The starting design is a helical minibinder of 88 residues that lays its third and fourth helices against a phosphoesterase from a Clostridia bacterium.

Target sequence: MTIVVASDSHYARAMLMNLAEEIRRRGDIDAVIHLGDMEGDAEWLRGRLTIPVYSVPGNCDMKFNAPAEVVATLGGVKVMMCHGHAQRVKYTLDPLAYRAMELGVSVALFGHTHARCLRNEGGVLLLNPGALKDGRYALIEIENGDIKMPRLLEL

Starting design: MNPEELFKKLSQEEREFILSMMEGPVRAGEDDLSEEESAALYKKYNSEGDEKFDAIVESLTKEEQKIYDELMQQLHEAKQEERWRRRQ

In silico complex, binder last:
């Protein structure tokens, strides 16, 4: 199972089109996760792709959006999804790491900082794909309940 | 080319569309809408606009598309500043 992780697209329609084109070109992407800023960008992807698009709201999104924290089991791996603004990730990753450990997830996905991050904290991978508006995204590969090393990529 | 030069290169119809989308759904009477009503109107308005935005971007070269994304960032920033000033 191969998942595209993107965040912080901030109305960058040309970059969204480049991502959608890359997903179609690969042909092996099973889902997209959009981590917020903006939910409208995730909706645009949802209308243009045939695969599932998961999304969470960012700090610039309206309050009626999807829950700020989502936990899902993907390919047998527990995945936490958030934008990161409520977890104060611009200051320290400690609250995010603590929350992820409490939830028993294998990976915590976040955005907000526009800075790529891949760290292991207490057995949890903390992953920020960077900002899609800057052409940055990540791939997660899950096989038989195991998460492979995520790849930090550029368009 | 810079974002201002790209904006001037667009047709008058395209420029008017972009500026109207930056204004958003906040028009006369919107202040009386519930939070739910406002969200539904905003979502509908943006959904109808997606095809027009796609057409504009697809008409551009790859180099111009990068400048277009810069242009959109600048326009959103300018609109946020304008809204902030009006609230003071």

On the binder's third helix, Asp50 and Asp54 form salt bridges with target Arg13 and rest against target Trp44, and Asp54 also pairs with target Arg48. On the fourth, binder Asp69 hydrogen-bonds to the target backbone at Arg13, Ala14 and Met15, while binder His76 lies against target Tyr11.

All structures and outcomes here are computed from models of the interface, and none is measured. Every edit is to the binder, and each variant is built on and compared with the current lead, initially the starting design.

## Variant 1

Alanine 39 to valine and glutamate 51 to aspartate together raise predicted affinity. On the third helix, the larger Val39 reaches target Phe64, whereas alanine had no stable partner. Asp51 turns a glancing contact with target Arg48 into a salt bridge, and binder Tyr42 settles against target Met62. Either edit could be responsible, and both are carried forward.

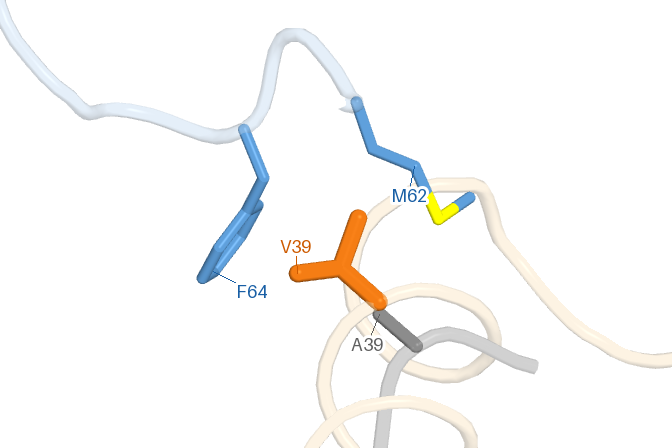
Alanine 39 to valine near target Met62 and Phe64, with the old side chain gray, the new one orange and target residues blue. Dashes in these pictures mark polar contacts in a single prediction; the description keeps to bonds found in a majority of the models.

## Variant 2

With glutamate 35 to aspartate, aspartate 69 to tryptophan and histidine 76 to tyrosine, predicted affinity falls sharply. The model finds no reliable binding mode. Tryptophan is bulky and lacks the carboxylate that met the target backbone, making position 69 a plausible cause, though not an isolated one.

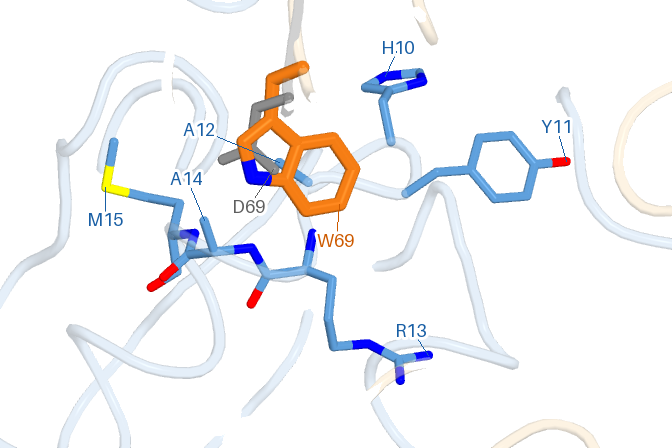
Aspartate 69 to tryptophan, laid onto the earlier pose beside target residues His10 to Met15.

## Variant 3

Glutamate 36 to arginine, aspartate 50 to glutamate and aspartate 54 to glutamate bring a large fall in predicted affinity. The binder cannot be placed with confidence. Both glutamates keep their charge but add a carbon, which may misalign them around target Arg13 and Trp44. Position 36, which only grazed target Asn65, also reverses charge.

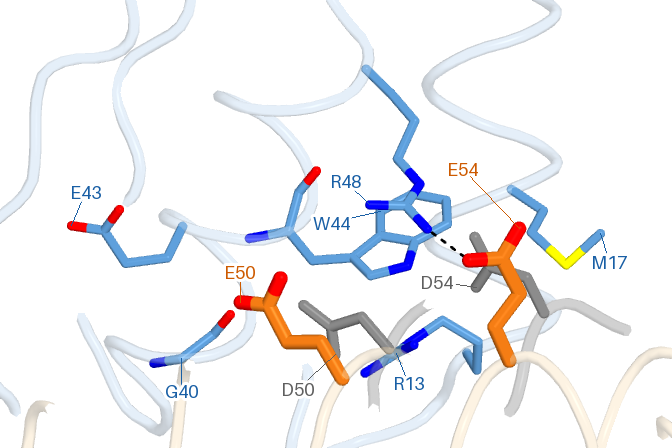
Aspartates 50 and 54 to glutamate, with target Arg13, Trp44 and Arg48.

## Variant 4

Valine 39 to serine, glutamine 65 to valine and glutamine 73 to leucine lower predicted affinity steeply. In the current lead, these positions touch target Phe64, Ala14 and His10, respectively. Serine gives up nonpolar surface and the other edits remove polar groups, but no dependable pose emerges to show which matters.

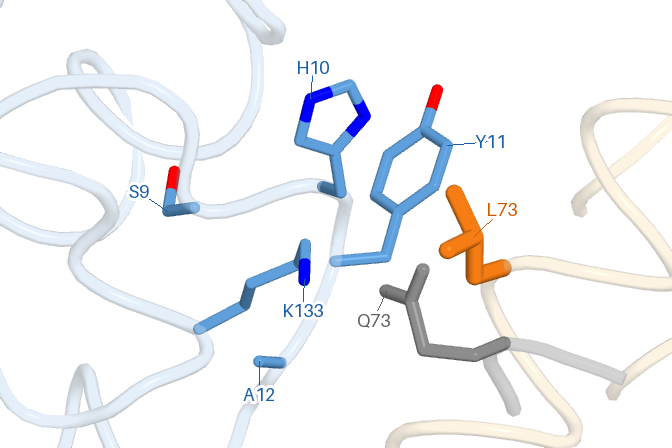
Glutamine 73 to leucine, near target His10, Tyr11 and Lys133.

## Variant 5

Phenylalanine 53 to glutamine, made alone, raises predicted affinity. The ring on the third helix scarcely met target Arg13, whereas glutamine lies against it. A flexible, polar side chain probably suits this charged neighbor better. The gain comes even though binder Val39 leaves target Phe64 and binder Asp50 loses a backbone hydrogen bond with Arg13. The edit joins the current lead.

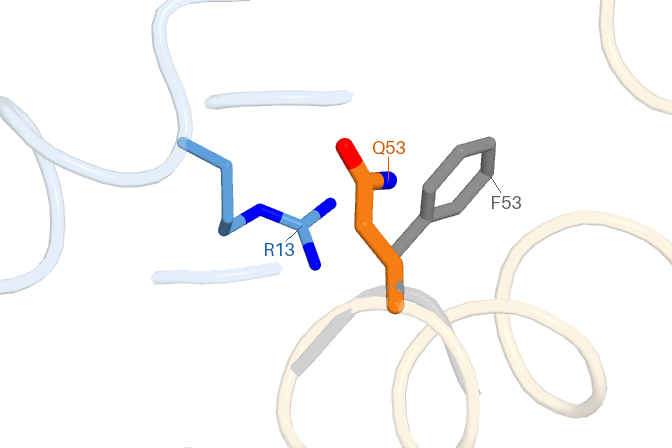
Phenylalanine 53 to glutamine beside target Arg13.

## Variant 6

After tyrosine 42 to asparagine, aspartate 69 to threonine and histidine 76 to glutamine, predicted affinity drops far below the current lead. No convincing complex forms. Threonine is polar but uncharged, and may replace Asp69 poorly against the target backbone. The rings that brushed target Met62 and rested on target Tyr11 are also gone.

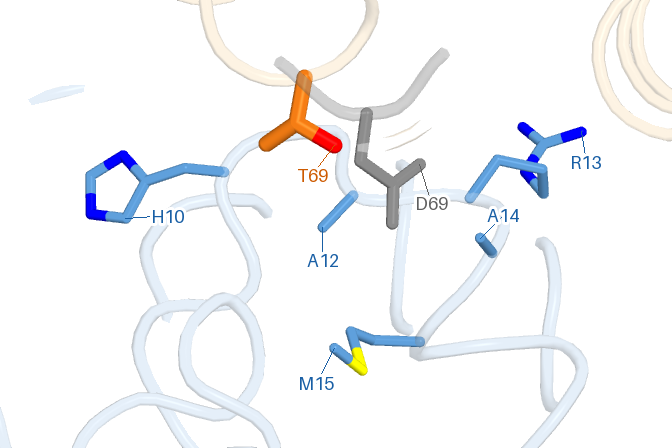
Aspartate 69 to threonine, with target Ala12, Arg13, Ala14 and Met15.

## Variant 7

Glutamate 35 to glutamine and glutamate 58 to lysine leave predicted affinity about level. Position 35 remains without a stable partner. Lys58 rests on target Met17 as glutamate did, suggesting that this contact uses the carbon chain and is indifferent to charge. Neither edit is kept.

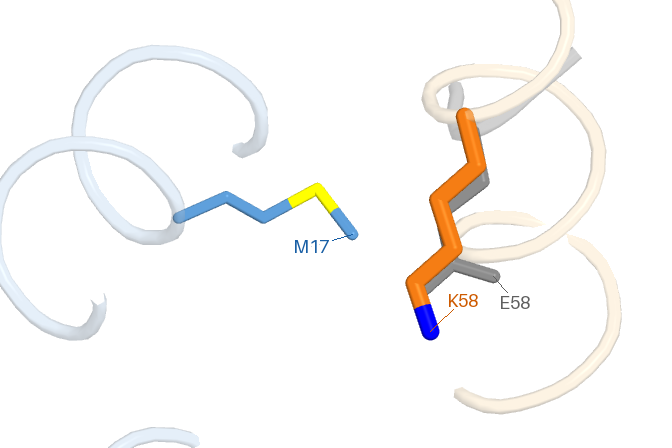
Glutamate 58 to lysine next to target Met17.

## Variant 8

With glutamate 30 to aspartate, asparagine 46 to methionine and aspartate 50 to asparagine, predicted affinity rises. Loop position 30 stays clear of the target, but Met46 now covers target Glu39 and Gly40. Asn50 trades the salt bridge with target Arg13 for a hydrogen bond, stays on target Trp44 and bonds to the Gly40 backbone. An amide can donate as well as accept hydrogen bonds, which may suit this spot.

The binder also shifts. Its Met21 and Met22 reach target Tyr11 and its Tyr68 meets target Arg13, while its Asp54 and Val57 lose some packing. All three edits are retained, with their separate contributions unknown.

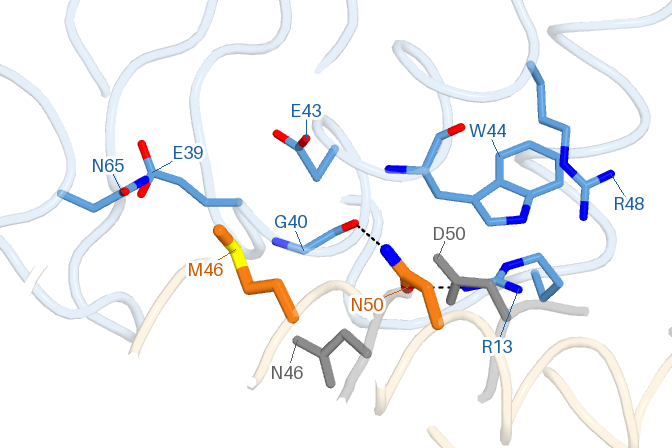
Aspartate 50 to asparagine and asparagine 46 to methionine, with target Arg13, Glu39, Gly40 and Trp44.

## Variant 9

Isoleucine 18 to leucine and tyrosine 42 to phenylalanine make little difference to predicted affinity. Position 18, on the second helix, has no lasting target contact either way. Phe42 stays on target Phe64 and exchanges target Met62 for Glu39, so the hydroxyl seems dispensable here while the ring remains. The current lead stands.

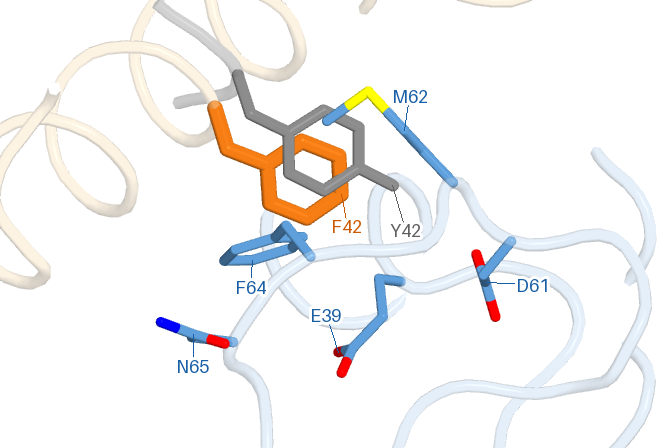
Tyrosine 42 to phenylalanine among target Glu39, Met62 and Phe64.

## Variant 10

Methionine 21 to tyrosine, tyrosine 42 to isoleucine and lysine 43 to aspartate cause predicted affinity to fall heavily. The binder moves, Tyr21 loses methionine's packing and backbone hydrogen bond with target Tyr11, and Ile42 leaves target Met62 and Phe64. Position 43 makes no stable contact in either form. Binder Met22 and Met46 also disengage, and renewed contacts from binder Asp51 and Asp54 apparently cannot compensate.

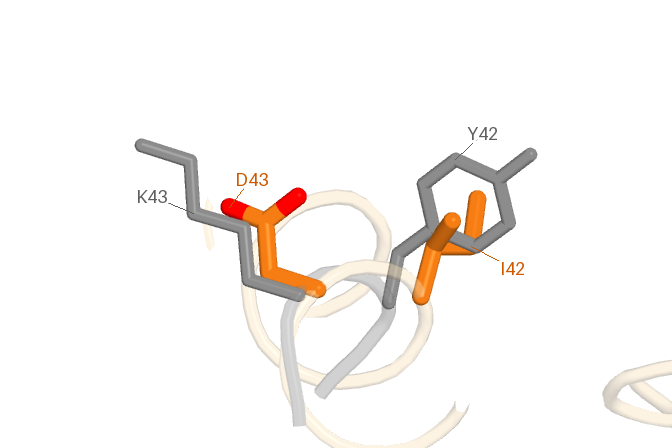
Tyrosine 42 to isoleucine and lysine 43 to aspartate, with the old binder laid onto the new pose and no target residue close enough to draw.

## Variant 11

Aspartate 54 to histidine is enough by itself to make predicted affinity fall sharply. Aspartate bridged target Arg13 and Arg48 and hydrogen-bonded to target Trp44. Histidine only packs and hydrogen-bonds with Arg48. The likely explanation is that this site between arginines needs a compact, negatively charged group.

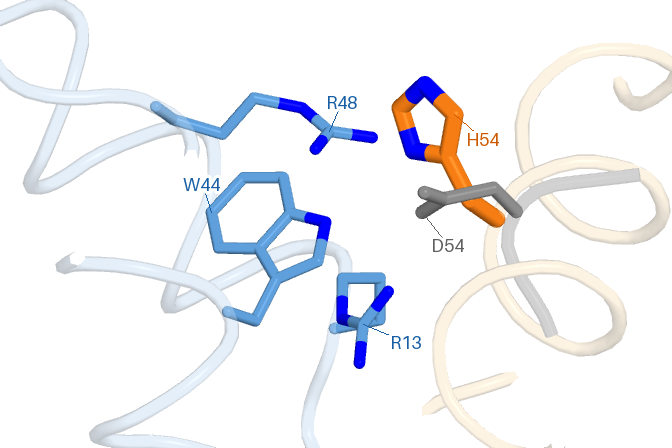
Aspartate 54 to histidine, with target Arg13, Trp44 and Arg48.

## Variant 12

Aspartate 69 to asparagine and histidine 76 to asparagine produce a steep fall in predicted affinity. No trustworthy pose remains. Asparagine nearly matches aspartate in shape, hinting that the charge matters where backbone NH groups are exposed at the start of a target helix. However, His76, which by now hydrogen-bonds to target His10 and touches Cys60, is lost too.

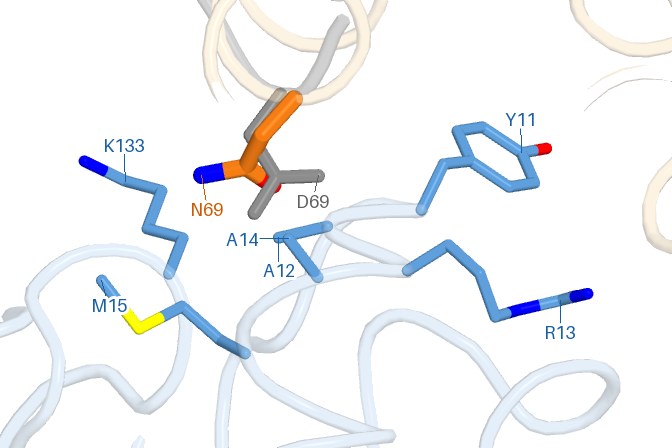
Aspartate 69 to asparagine beside target Ala12 to Met15.

## Variant 13

Glycine 29 to arginine, aspartate 31 to proline and glutamate 35 to lysine lift predicted affinity. The edited residues hardly engage: Arg29 skims target Cys60 and Met62, Lys35 skims target Phe64, and Pro31 has no stable partner. Nearby, binder Ala28 gains contact with Met62 and binder Tyr42 hydrogen-bonds to target Glu39. A stiffer loop or a less negative surface may help, though the contacts do not settle this. All three edits enter the current lead.

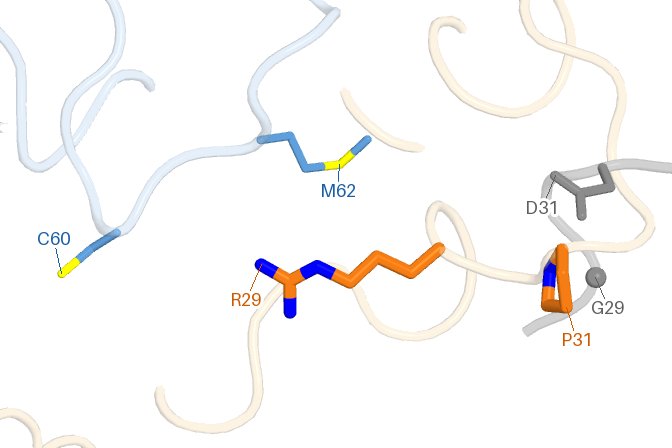
Glycine 29 to arginine and aspartate 31 to proline near target Cys60 and Met62, with the old binder laid onto the new pose.

## Variant 14

With arginine 29 to glutamine, lysine 62 to leucine and glutamine 80 to tryptophan, predicted affinity falls. Trp80, on the fourth helix, gains contact with target Cys60. Meanwhile, Gln29 only grazes target Met62, and Leu62 loses lysine's faint contact with target Glu21. Removing positive charge may outweigh the new packing, but such small contact changes explain little.

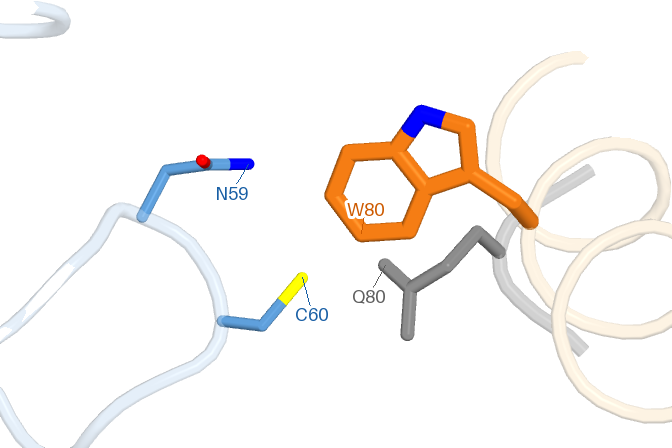
Glutamine 80 to tryptophan near target Asn59 and Cys60.

## Variant 15

Tyrosine 42 to isoleucine, glutamine 53 to threonine and histidine 76 to tyrosine send predicted affinity far lower. In a shifted pose, Ile42 touches target Phe64 instead of Glu39, Met62 and Asn65. Tyr76 moves to target Tyr11, forfeiting the hydrogen bond to His10, while Thr53 stays on target Arg13. Binder Met21 and Met22 leave Tyr11. These losses probably outweigh the new contacts made by the binder's loop.

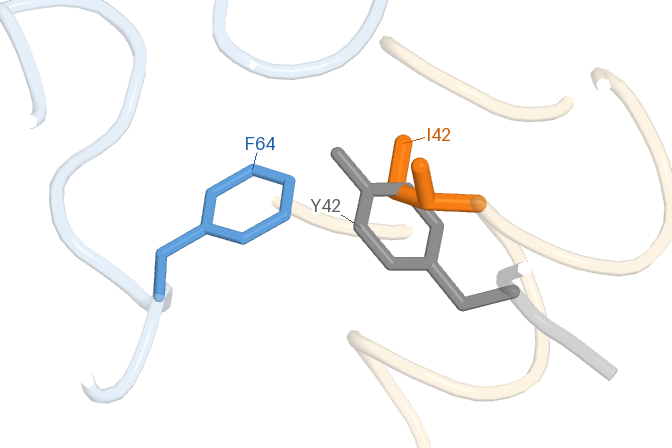
Tyrosine 42 to isoleucine beside target Phe64, with the old binder laid onto the new pose.

## Variant 16

Tyrosine 42 to arginine, glutamine 53 to valine and aspartate 69 to leucine again give a large drop in predicted affinity. The binder's placement becomes uncertain. Leucine's side chain cannot hydrogen-bond to the target backbone, which could account for this, although the ring at 42 and the amide beside target Arg13 disappear with it.

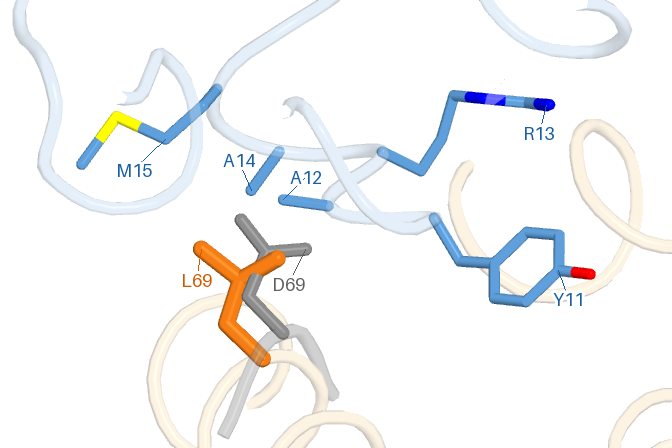
Aspartate 69 to leucine, laid onto the earlier pose beside target Tyr11 to Met15.

## Variant 17

With methionine 46 to phenylalanine and aspartate 54 to glutamate, predicted affinity falls a long way. Phe46 keeps target Gly40 but loses Glu39 and Glu43. Glu54 holds target Arg48 and Trp44 but no longer bridges to Arg13, suggesting that charge is insufficient without the appropriate length. Binder Tyr68 also leaves Arg13, and binder Tyr42 loses its hydrogen bond to Glu39. Either edit may contribute.

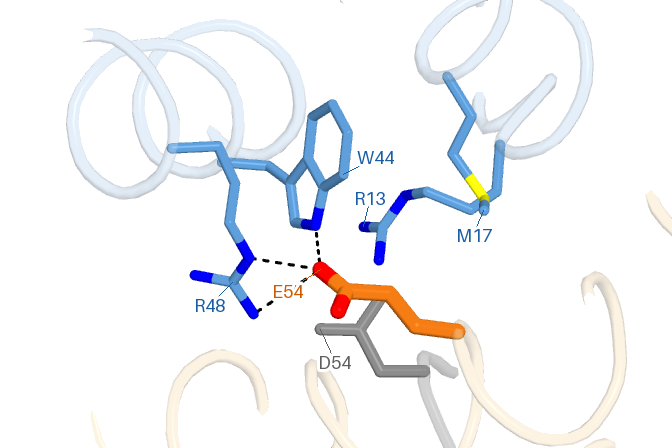
Aspartate 54 to glutamate, with target Arg13, Trp44 and Arg48.

## The final design and the target's preferences

The best design is variant 13, which also carries the edits of variants 1, 5 and 8. Its interface is modelled with confidence, and its predicted affinity is far above that of the start.

Final design: MNPEELFKKLSQEEREFILSMMEGPVRARDPDLSKEESVALYKKYMSEGNDKQDAIVESLTKEEQKIYDELMQQLHEAKQEERWRRRQ

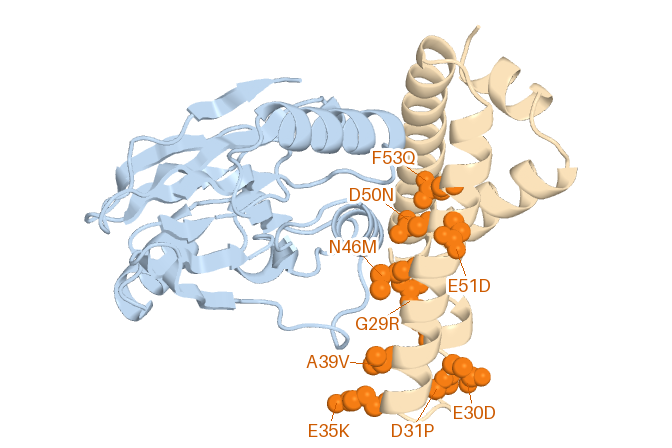
The final complex, with the target pale blue, the binder pale orange and side chains that differ from the start as orange spheres.

The predictions favor a polar cluster around target Arg13. Binder position 54 prefers aspartate, reaching both Arg13 and Arg48, and position 53 prefers glutamine to phenylalanine; both preferences are supported by single edits. Asparagine fits at 50, bonding to Arg13 and the target Gly40 backbone. On the fourth helix, the models favor Asp69 against the backbone of target residues 13 to 15, and His76 beside target His10. Every replacement at these last two positions fares much worse, though always alongside other edits.

Around this cluster, the favored binder has an aromatic ring at 42 and a flexible methionine at 46 near target Glu39, valine at 39 on target Phe64, and methionines at 21 and 22 on target Tyr11. Its loop lies over target Met62, with Arg29, Pro31 and nearby Lys35 supported only as a group.

The predictions argue against lengthening or neutralizing binder Asp54, replacing Asp69 or His76, and removing the ring at 42. They also caution against assuming that a bulky residue helps simply because it adds a contact.